Biochemist: The target is a DUF3291 domain-containing protein from Alphaproteobacteria, possibly a single domain of it: MTFISVTRLHLRAIRFLPGFAMHAIRTRNQVRQATGFKTGALLQDHDWTFWTMTAWTDEASMRRYVMGGAHRSAMPSLVRWCDEASVVHWTQADTVLTSGSNLPPWEDADRRMRADGHPSKVRHPSPRHLTMTYRPPRLTRSGPIRAAAAGSEEPARH

The starting design is an 88-residue minibinder: GRWDEFSEAERRRLRRVLRAAREMAAEHPEDREQYEAALRRYERLKRSGASYEELLALLLGIILAALFGLEGPEEAGERFYRFMLASQ

Predicted starting complex, target first:
């Protein structure tokens, strides 16, 4: 079984994009090295909406990543920058994931977000934030997040 | 040049974003020529007096091309610049 986590973030104005991009790079670099991370993808939707999908060996691994490091540090800024933010999680059978794609399709992620997604705190919510009534996403601009290669590790520091 | 007319905060942001763009570009050795060309274009535009918004849009385009892997970094930067102008 693989634990899937999906987030959807809509920037309320393009002036927040430089800060968002820098945080996206930091969190992407951290997740590639996270224990239990298997694979992921980023999606650039229309209207400066960004989706992240990550696949994990278990839920505990995902929760350790979310609660620490760069992801945790970005949360106060995301609350200010976004007017829509939501998350959805589920467990996927590994047999479905091994057929050449290691992730569920983005169409499934959108369906689950609309049906079961939970809005996160935002400072300036849009009318669609709590109701999950956002427009159908553009699914064609997605890039992978691959786990870091074993031979590229640096010495650990505490 | 126009670079000297930018605020200290604007120059600081451009330096931070440029560093990030170079780091992201280095992760794509399969597309090294495209990214190096985009970074050289950034330096040329800076020397020729491009605006803060134009320079920032090019660098953000490089980052987004690296994160999402879809369009060339220069095309992404131009699309961003036009969008930024239309939004302001």
């Amino acid at each position: 079984m693989t634990f899937i986590s999906v987030t959807r973030l809509h920037l309320r104005a393009i002036r927040f994009l430089p800060g968002f991009a820098m945080h996206a790079i930091r969190t992407r670099n951290q997740v590639r090295q996270a224990t239990g991370f298997k694979t992921g993808a980023l999606l650039q939707d229309h209207d400066w909406t960004f989706w992240t999908m990550t696949a994990w060996t278990d839920e505990a691994s995902m929760r350790r990543y979310v609660m620490g490091g760069a992801h945790r540090s970005a949360m106060p800024s995301l609350v200010r920058w976004c007017d829509e933010a939501s998350v959805v999680h589920w467990t996927q059978a590994d047999t479905v994931l091994t057929s050449g794609s290691n992730l569920p399709p983005w169409e499934d992620a959108d369906r689950r977000m609309r049906a079961d997604g939970h809005p996160s705190k935002v400072r300036h919510p849009s009318p669609r934030h709590l109701t999950m009534t956002y427009r159908p996403p553009r699914l064609t601009r997605s890039g992978p997040i691959r786990a870091a290669a074993a031979g590229s590790e640096e010495p650990a520091r505490h | 040049g126009r670079w000297d007319e930018f605020s200290e905060a604007e120059r600081r942001r451009l330096r931070r974003v440029l560093r990030a763009a170079r780091e992201m570009a280095a992760e794509h050795p399969e597309d090294r020529e495209q990214y190096e060309a985009a970074l050289r274009r950034y330096e040329r535009l800076k020397r020729s007096g491009a605006s803060y918004e134009e320079l920032l849009a090019l660098l953000l385009g490089i980052i987004l091309a690296a994160l999402f892997g879809l369009e060339g970094p220069e095309e992404a930067g131009e699309r961003f610049y036009r969008f930024m102008l239309a939004s302001q």

Where do they meet?

Structural biologist: Every structure and binding outcome here is computed, not measured. The binder's first helix lies against target M22, I25 and R28. Its third reaches target P18 and a strand surface including L42, Q44 and F50, while its fourth covers target I14, L17 and W48.

Biochemist: The first round is V17H. What happens?

Structural biologist: Binder V17, in helix 1, only grazes target M22. The calculation strongly favors histidine, and the change is carried forward. H17 rests against target P18 and M22 and hydrogen-bonds to the P18 backbone, so its larger, polar ring probably supplies both reach and an anchor.

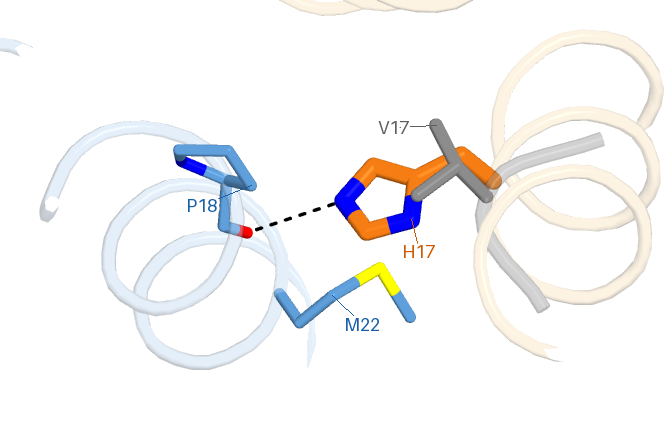
V17H beside target P18 and M22, with the old side chain gray, the new one orange and target residues blue. Here and below, any dashes link polar atoms that lie close in one sampled model; the discussion ignores those that don't recur across predictions.

Biochemist: What about F68T, in helix 3?

Structural biologist: Binder F68 contacts target L42, L43, Q44 and F50, and its backbone hydrogen-bonds to that of target S142. Threonine is heavily disfavored relative to the best design so far. It keeps only Q44, and the binder shifts, gaining some helix 1 contacts but losing others, including the H17 hydrogen bond. A small polar side chain probably cannot cover this patch.

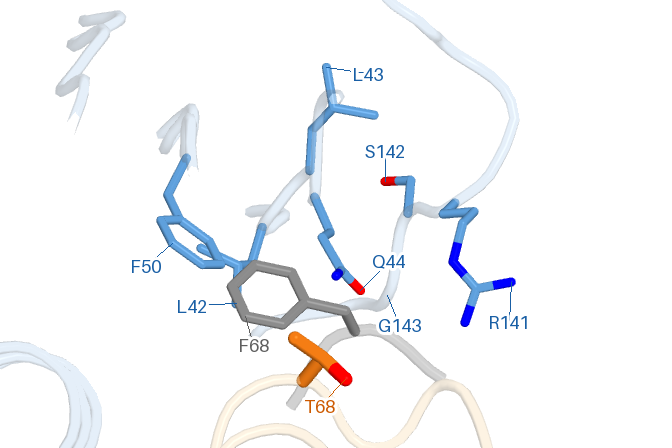
F68T with target L42, L43, Q44, F50, R141, S142 and G143.

Biochemist: And L67F, next door?

Structural biologist: Binder L67 sits against target I25 and L42. This change is disfavored by a wide margin. The binder can no longer be placed reliably, so it is only a guess that the ring is too bulky here.

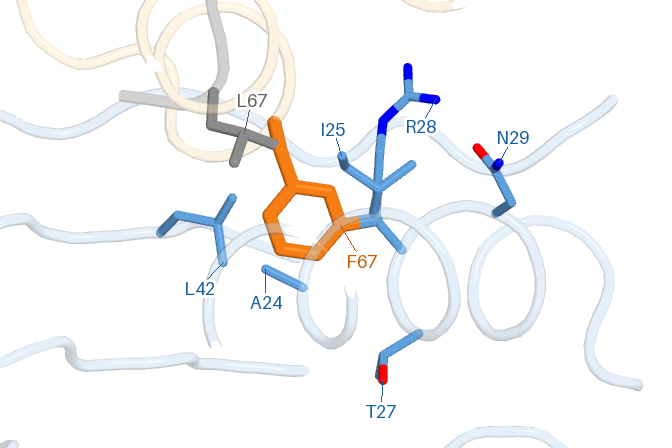
L67F with target A24, I25, T27, R28, N29 and L42.

Biochemist: How does A20R fare?

Structural biologist: Binder A20, in helix 1, touches target M22. The calculation strongly disfavors arginine and yields no dependable arrangement of the complex. A spot where alanine already reaches the target may lack room for a long, charged side chain.

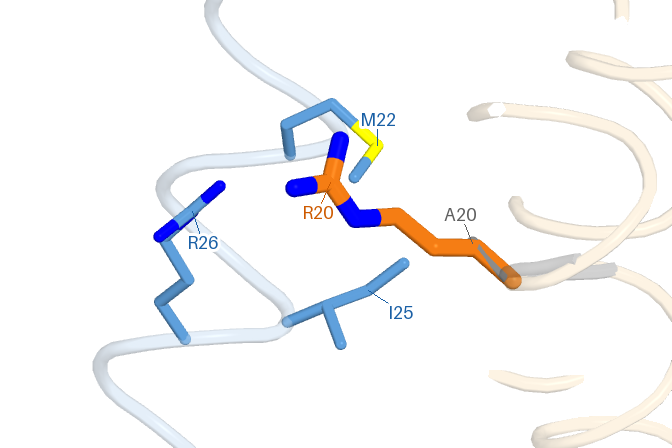
A20R laid onto the earlier design's pose, with target M22, I25 and R26.

Biochemist: What does E27Y do, further along that helix?

Structural biologist: Binder E27 forms a salt bridge with target R28. Tyrosine is sharply disfavored. It contacts target P155 instead, which apparently does not make up for the lost charge pairing.

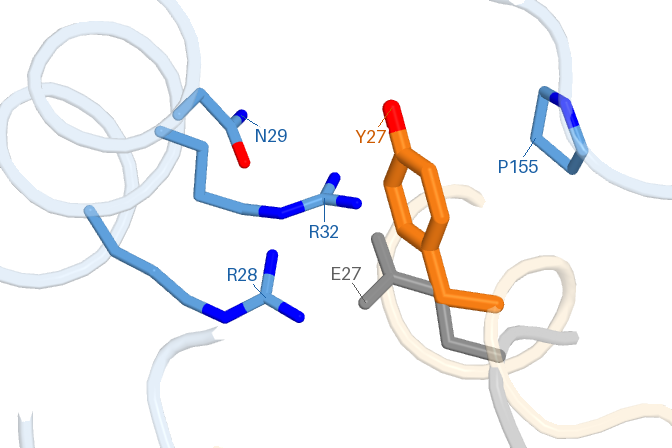
E27Y with target R28, N29, R32 and P155.

Biochemist: Back at position 67, what about L67R?

Structural biologist: This again replaces the leucine touching target I25 and L42, and it is strongly disfavored. The binder adopts a different placement, where R67 has no consistent partner. A charge probably suits those hydrophobic residues poorly.

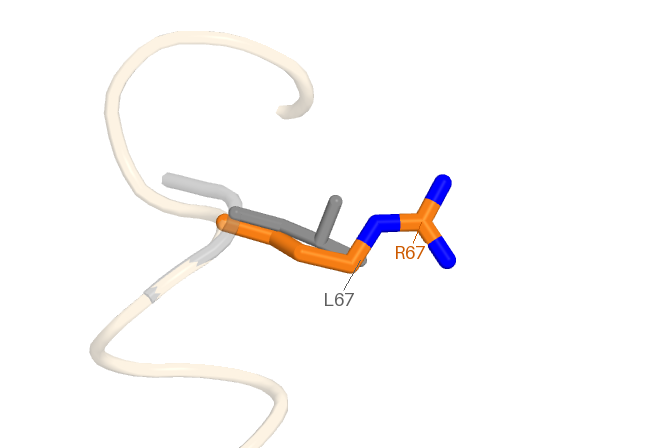
L67R with the old binder laid onto the new pose and no target residue near enough to draw.

Biochemist: And L56A?

Structural biologist: Binder L56, in helix 3, leans on target P18. The calculation heavily disfavors shortening it. A56 makes no lasting contact, binder R13 loses its contact with P18, and the H17 hydrogen bond disappears. The leucine seems to support a whole cluster around that proline.

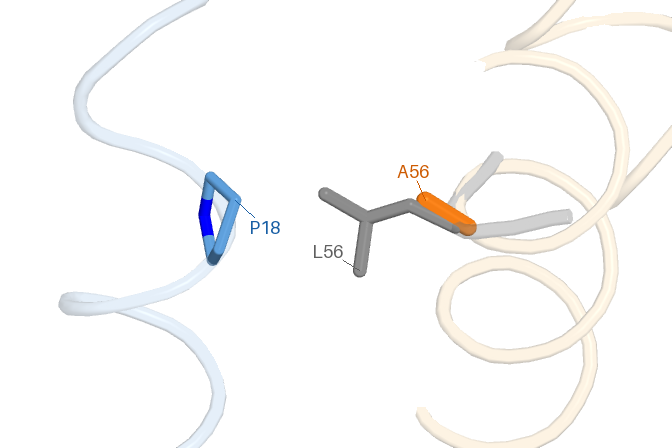
L56A with target P18.

Biochemist: What comes of R13H?

Structural biologist: Binder R13 meets the same target P18 from helix 1. Histidine is strongly disfavored here. It just brushes the proline, perhaps because it lacks arginine's long, flexible stem.

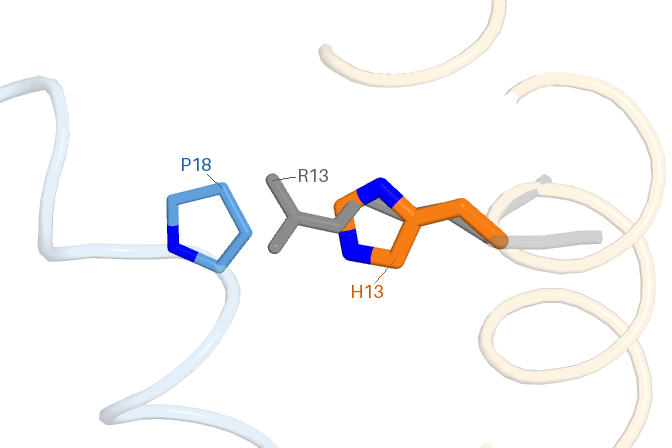
R13H with target P18.

Biochemist: How does the round with L67I go?

Structural biologist: The leucine against target I25 and L42 becomes its isomer, and the result is disfavored by a large margin. I67 keeps L42 but loses I25, although binder F68 gains contact with target S142. Together with phenylalanine and arginine, this suggests that the position needs leucine's particular shape as well as its hydrophobicity.

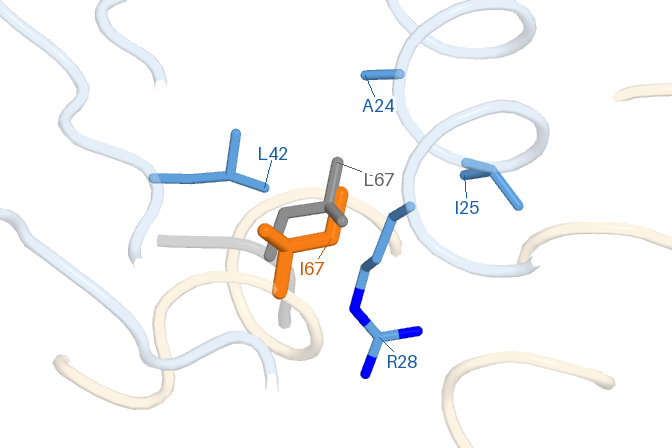
L67I with target A24, I25, R28 and L42.

Biochemist: What about E71D?

Structural biologist: Binder E71, in a loop, makes a salt bridge with target R141. The calculation is essentially indifferent, so glutamate stays. The shorter aspartate hardly reaches R141, suggesting that this bridge contributes little.

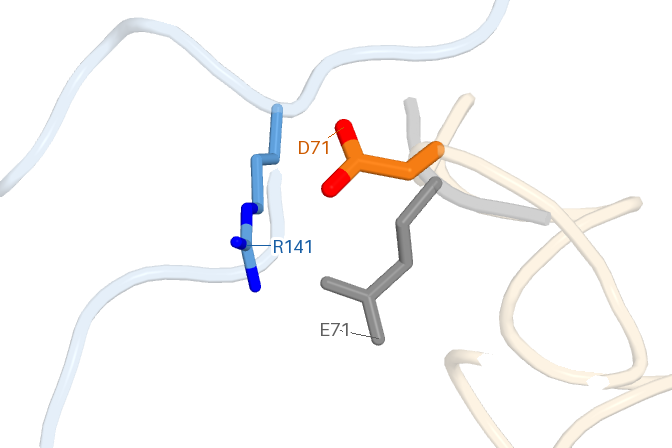
E71D with target R141.

Biochemist: And L60W, in helix 3?

Structural biologist: Binder L60 nestles against target L17 and P18. Tryptophan is heavily disfavored. No trustworthy placement emerges, leaving no contacts to interpret, though crowding by the large ring is plausible.

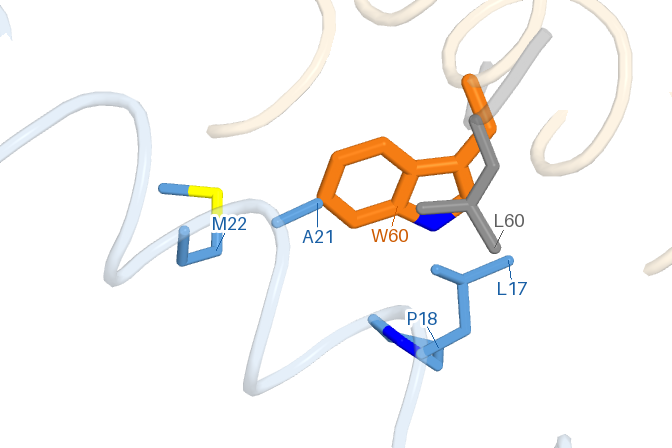
L60W with target L17, P18, A21 and M22.

Biochemist: What happens with E27G?

Structural biologist: This removes the binder glutamate paired with target R28. It is disfavored, though less severely than tyrosine. G27 has no stable contact with the target. Both replacements lose the salt bridge, which points to the negative charge as useful, and glycine may also loosen the helix.

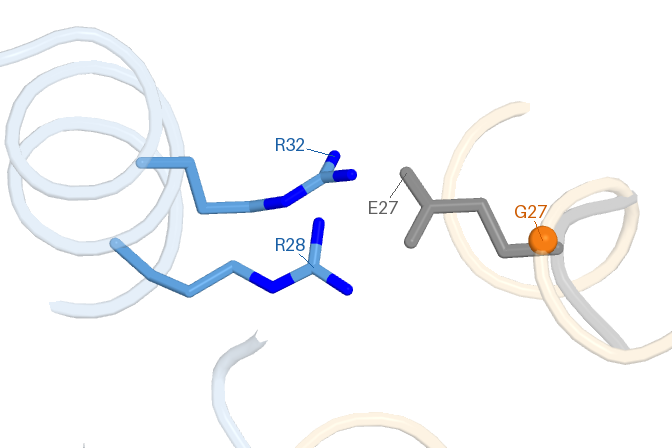
E27G with target R28 and R32.

Biochemist: How about R13F?

Structural biologist: The binder's arginine lies against target P18, and the calculation disfavors phenylalanine, though less than histidine. F13 still meets the proline, so the contacts alone do not explain the loss. The best design so far still carries only V17H.

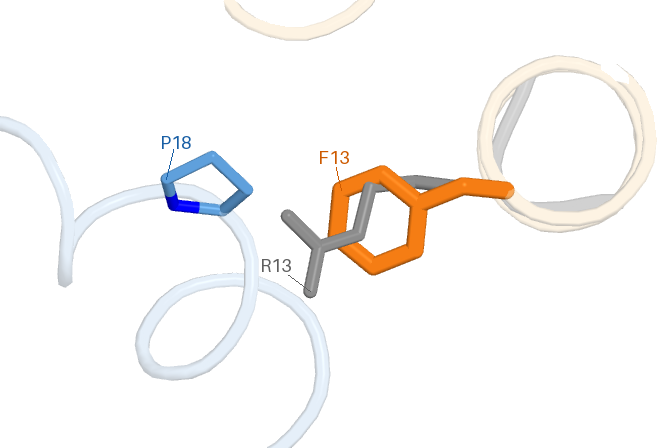
R13F with target P18.

Biochemist: In helix 4, what does F83A do?

Structural biologist: Binder F83 touches target I14 and W48. Alanine is favored and joins V17H in the best design so far. A83 retains W48 and gives up I14. Losing a contact does not explain a gain, but a smaller side chain might let the helix settle more comfortably.

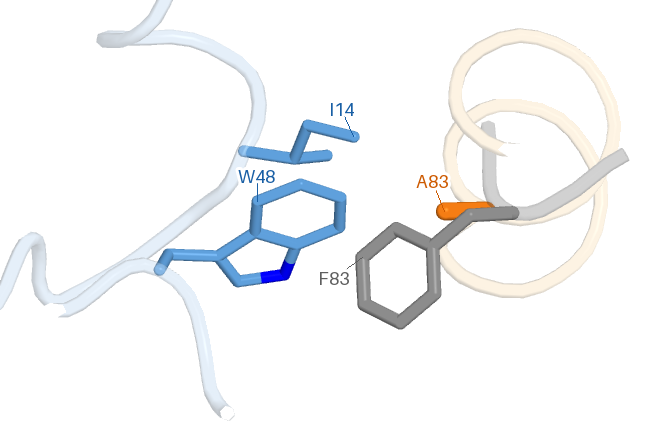
F83A with target I14 and W48.

Biochemist: And F80I, on that background?

Structural biologist: Binder F80, a helical turn away, contacts target L17 and W48. The calculation favors isoleucine, and it is kept. I80 has the same partners, so the reason is unclear. A more compact hydrophobic group may simply fit them better.

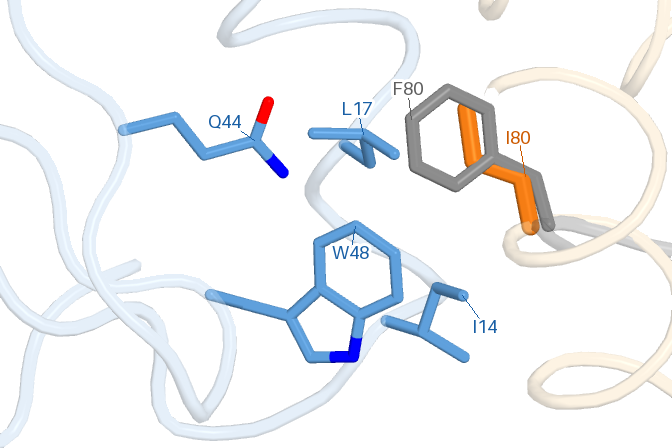
F80I with target I14, L17, Q44 and W48.

Biochemist: Which design comes out best overall?

Structural biologist: V17H+F80I+F83A, which is strongly favored over the start and has a confidently predicted interface. Its sequence is: GRWDEFSEAERRRLRRHLRAAREMAAEHPEDREQYEAALRRYERLKRSGASYEELLALLLGIILAALFGLEGPEEAGERIYRAMLASQ

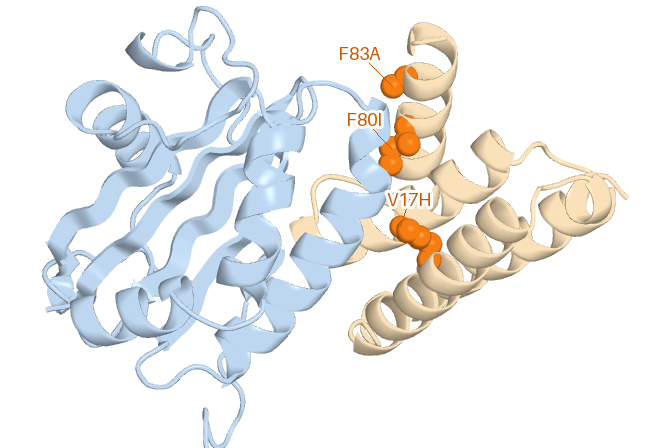
The whole final complex, with the target pale blue, the binder pale orange and side chains that differ from the start as orange spheres.

Biochemist: So what does this target want from a binder?

Structural biologist: The predictions favor a closely fitted hydrophobic face on binder helix 3: leucines at 56 and 60 around target P18, leucine at 67 against target I25 and L42, and phenylalanine at 68 across the strand surface. On helix 1, they favor R13 against target P18, H17 hydrogen-bonding to that proline's backbone, a small residue at 20 facing target M22, and glutamate at 27 paired with target R28. On helix 4, they prefer the smaller I80 and A83 to phenylalanines beside target W48, while loop position 71 accepts either acidic residue.

The changes to avoid, as modelled, are adding bulk at binder positions 20 or 60, trimming 56 or 68, swapping R13 for a ring, removing the charge at 27, and altering the side chain at 67, even to isoleucine.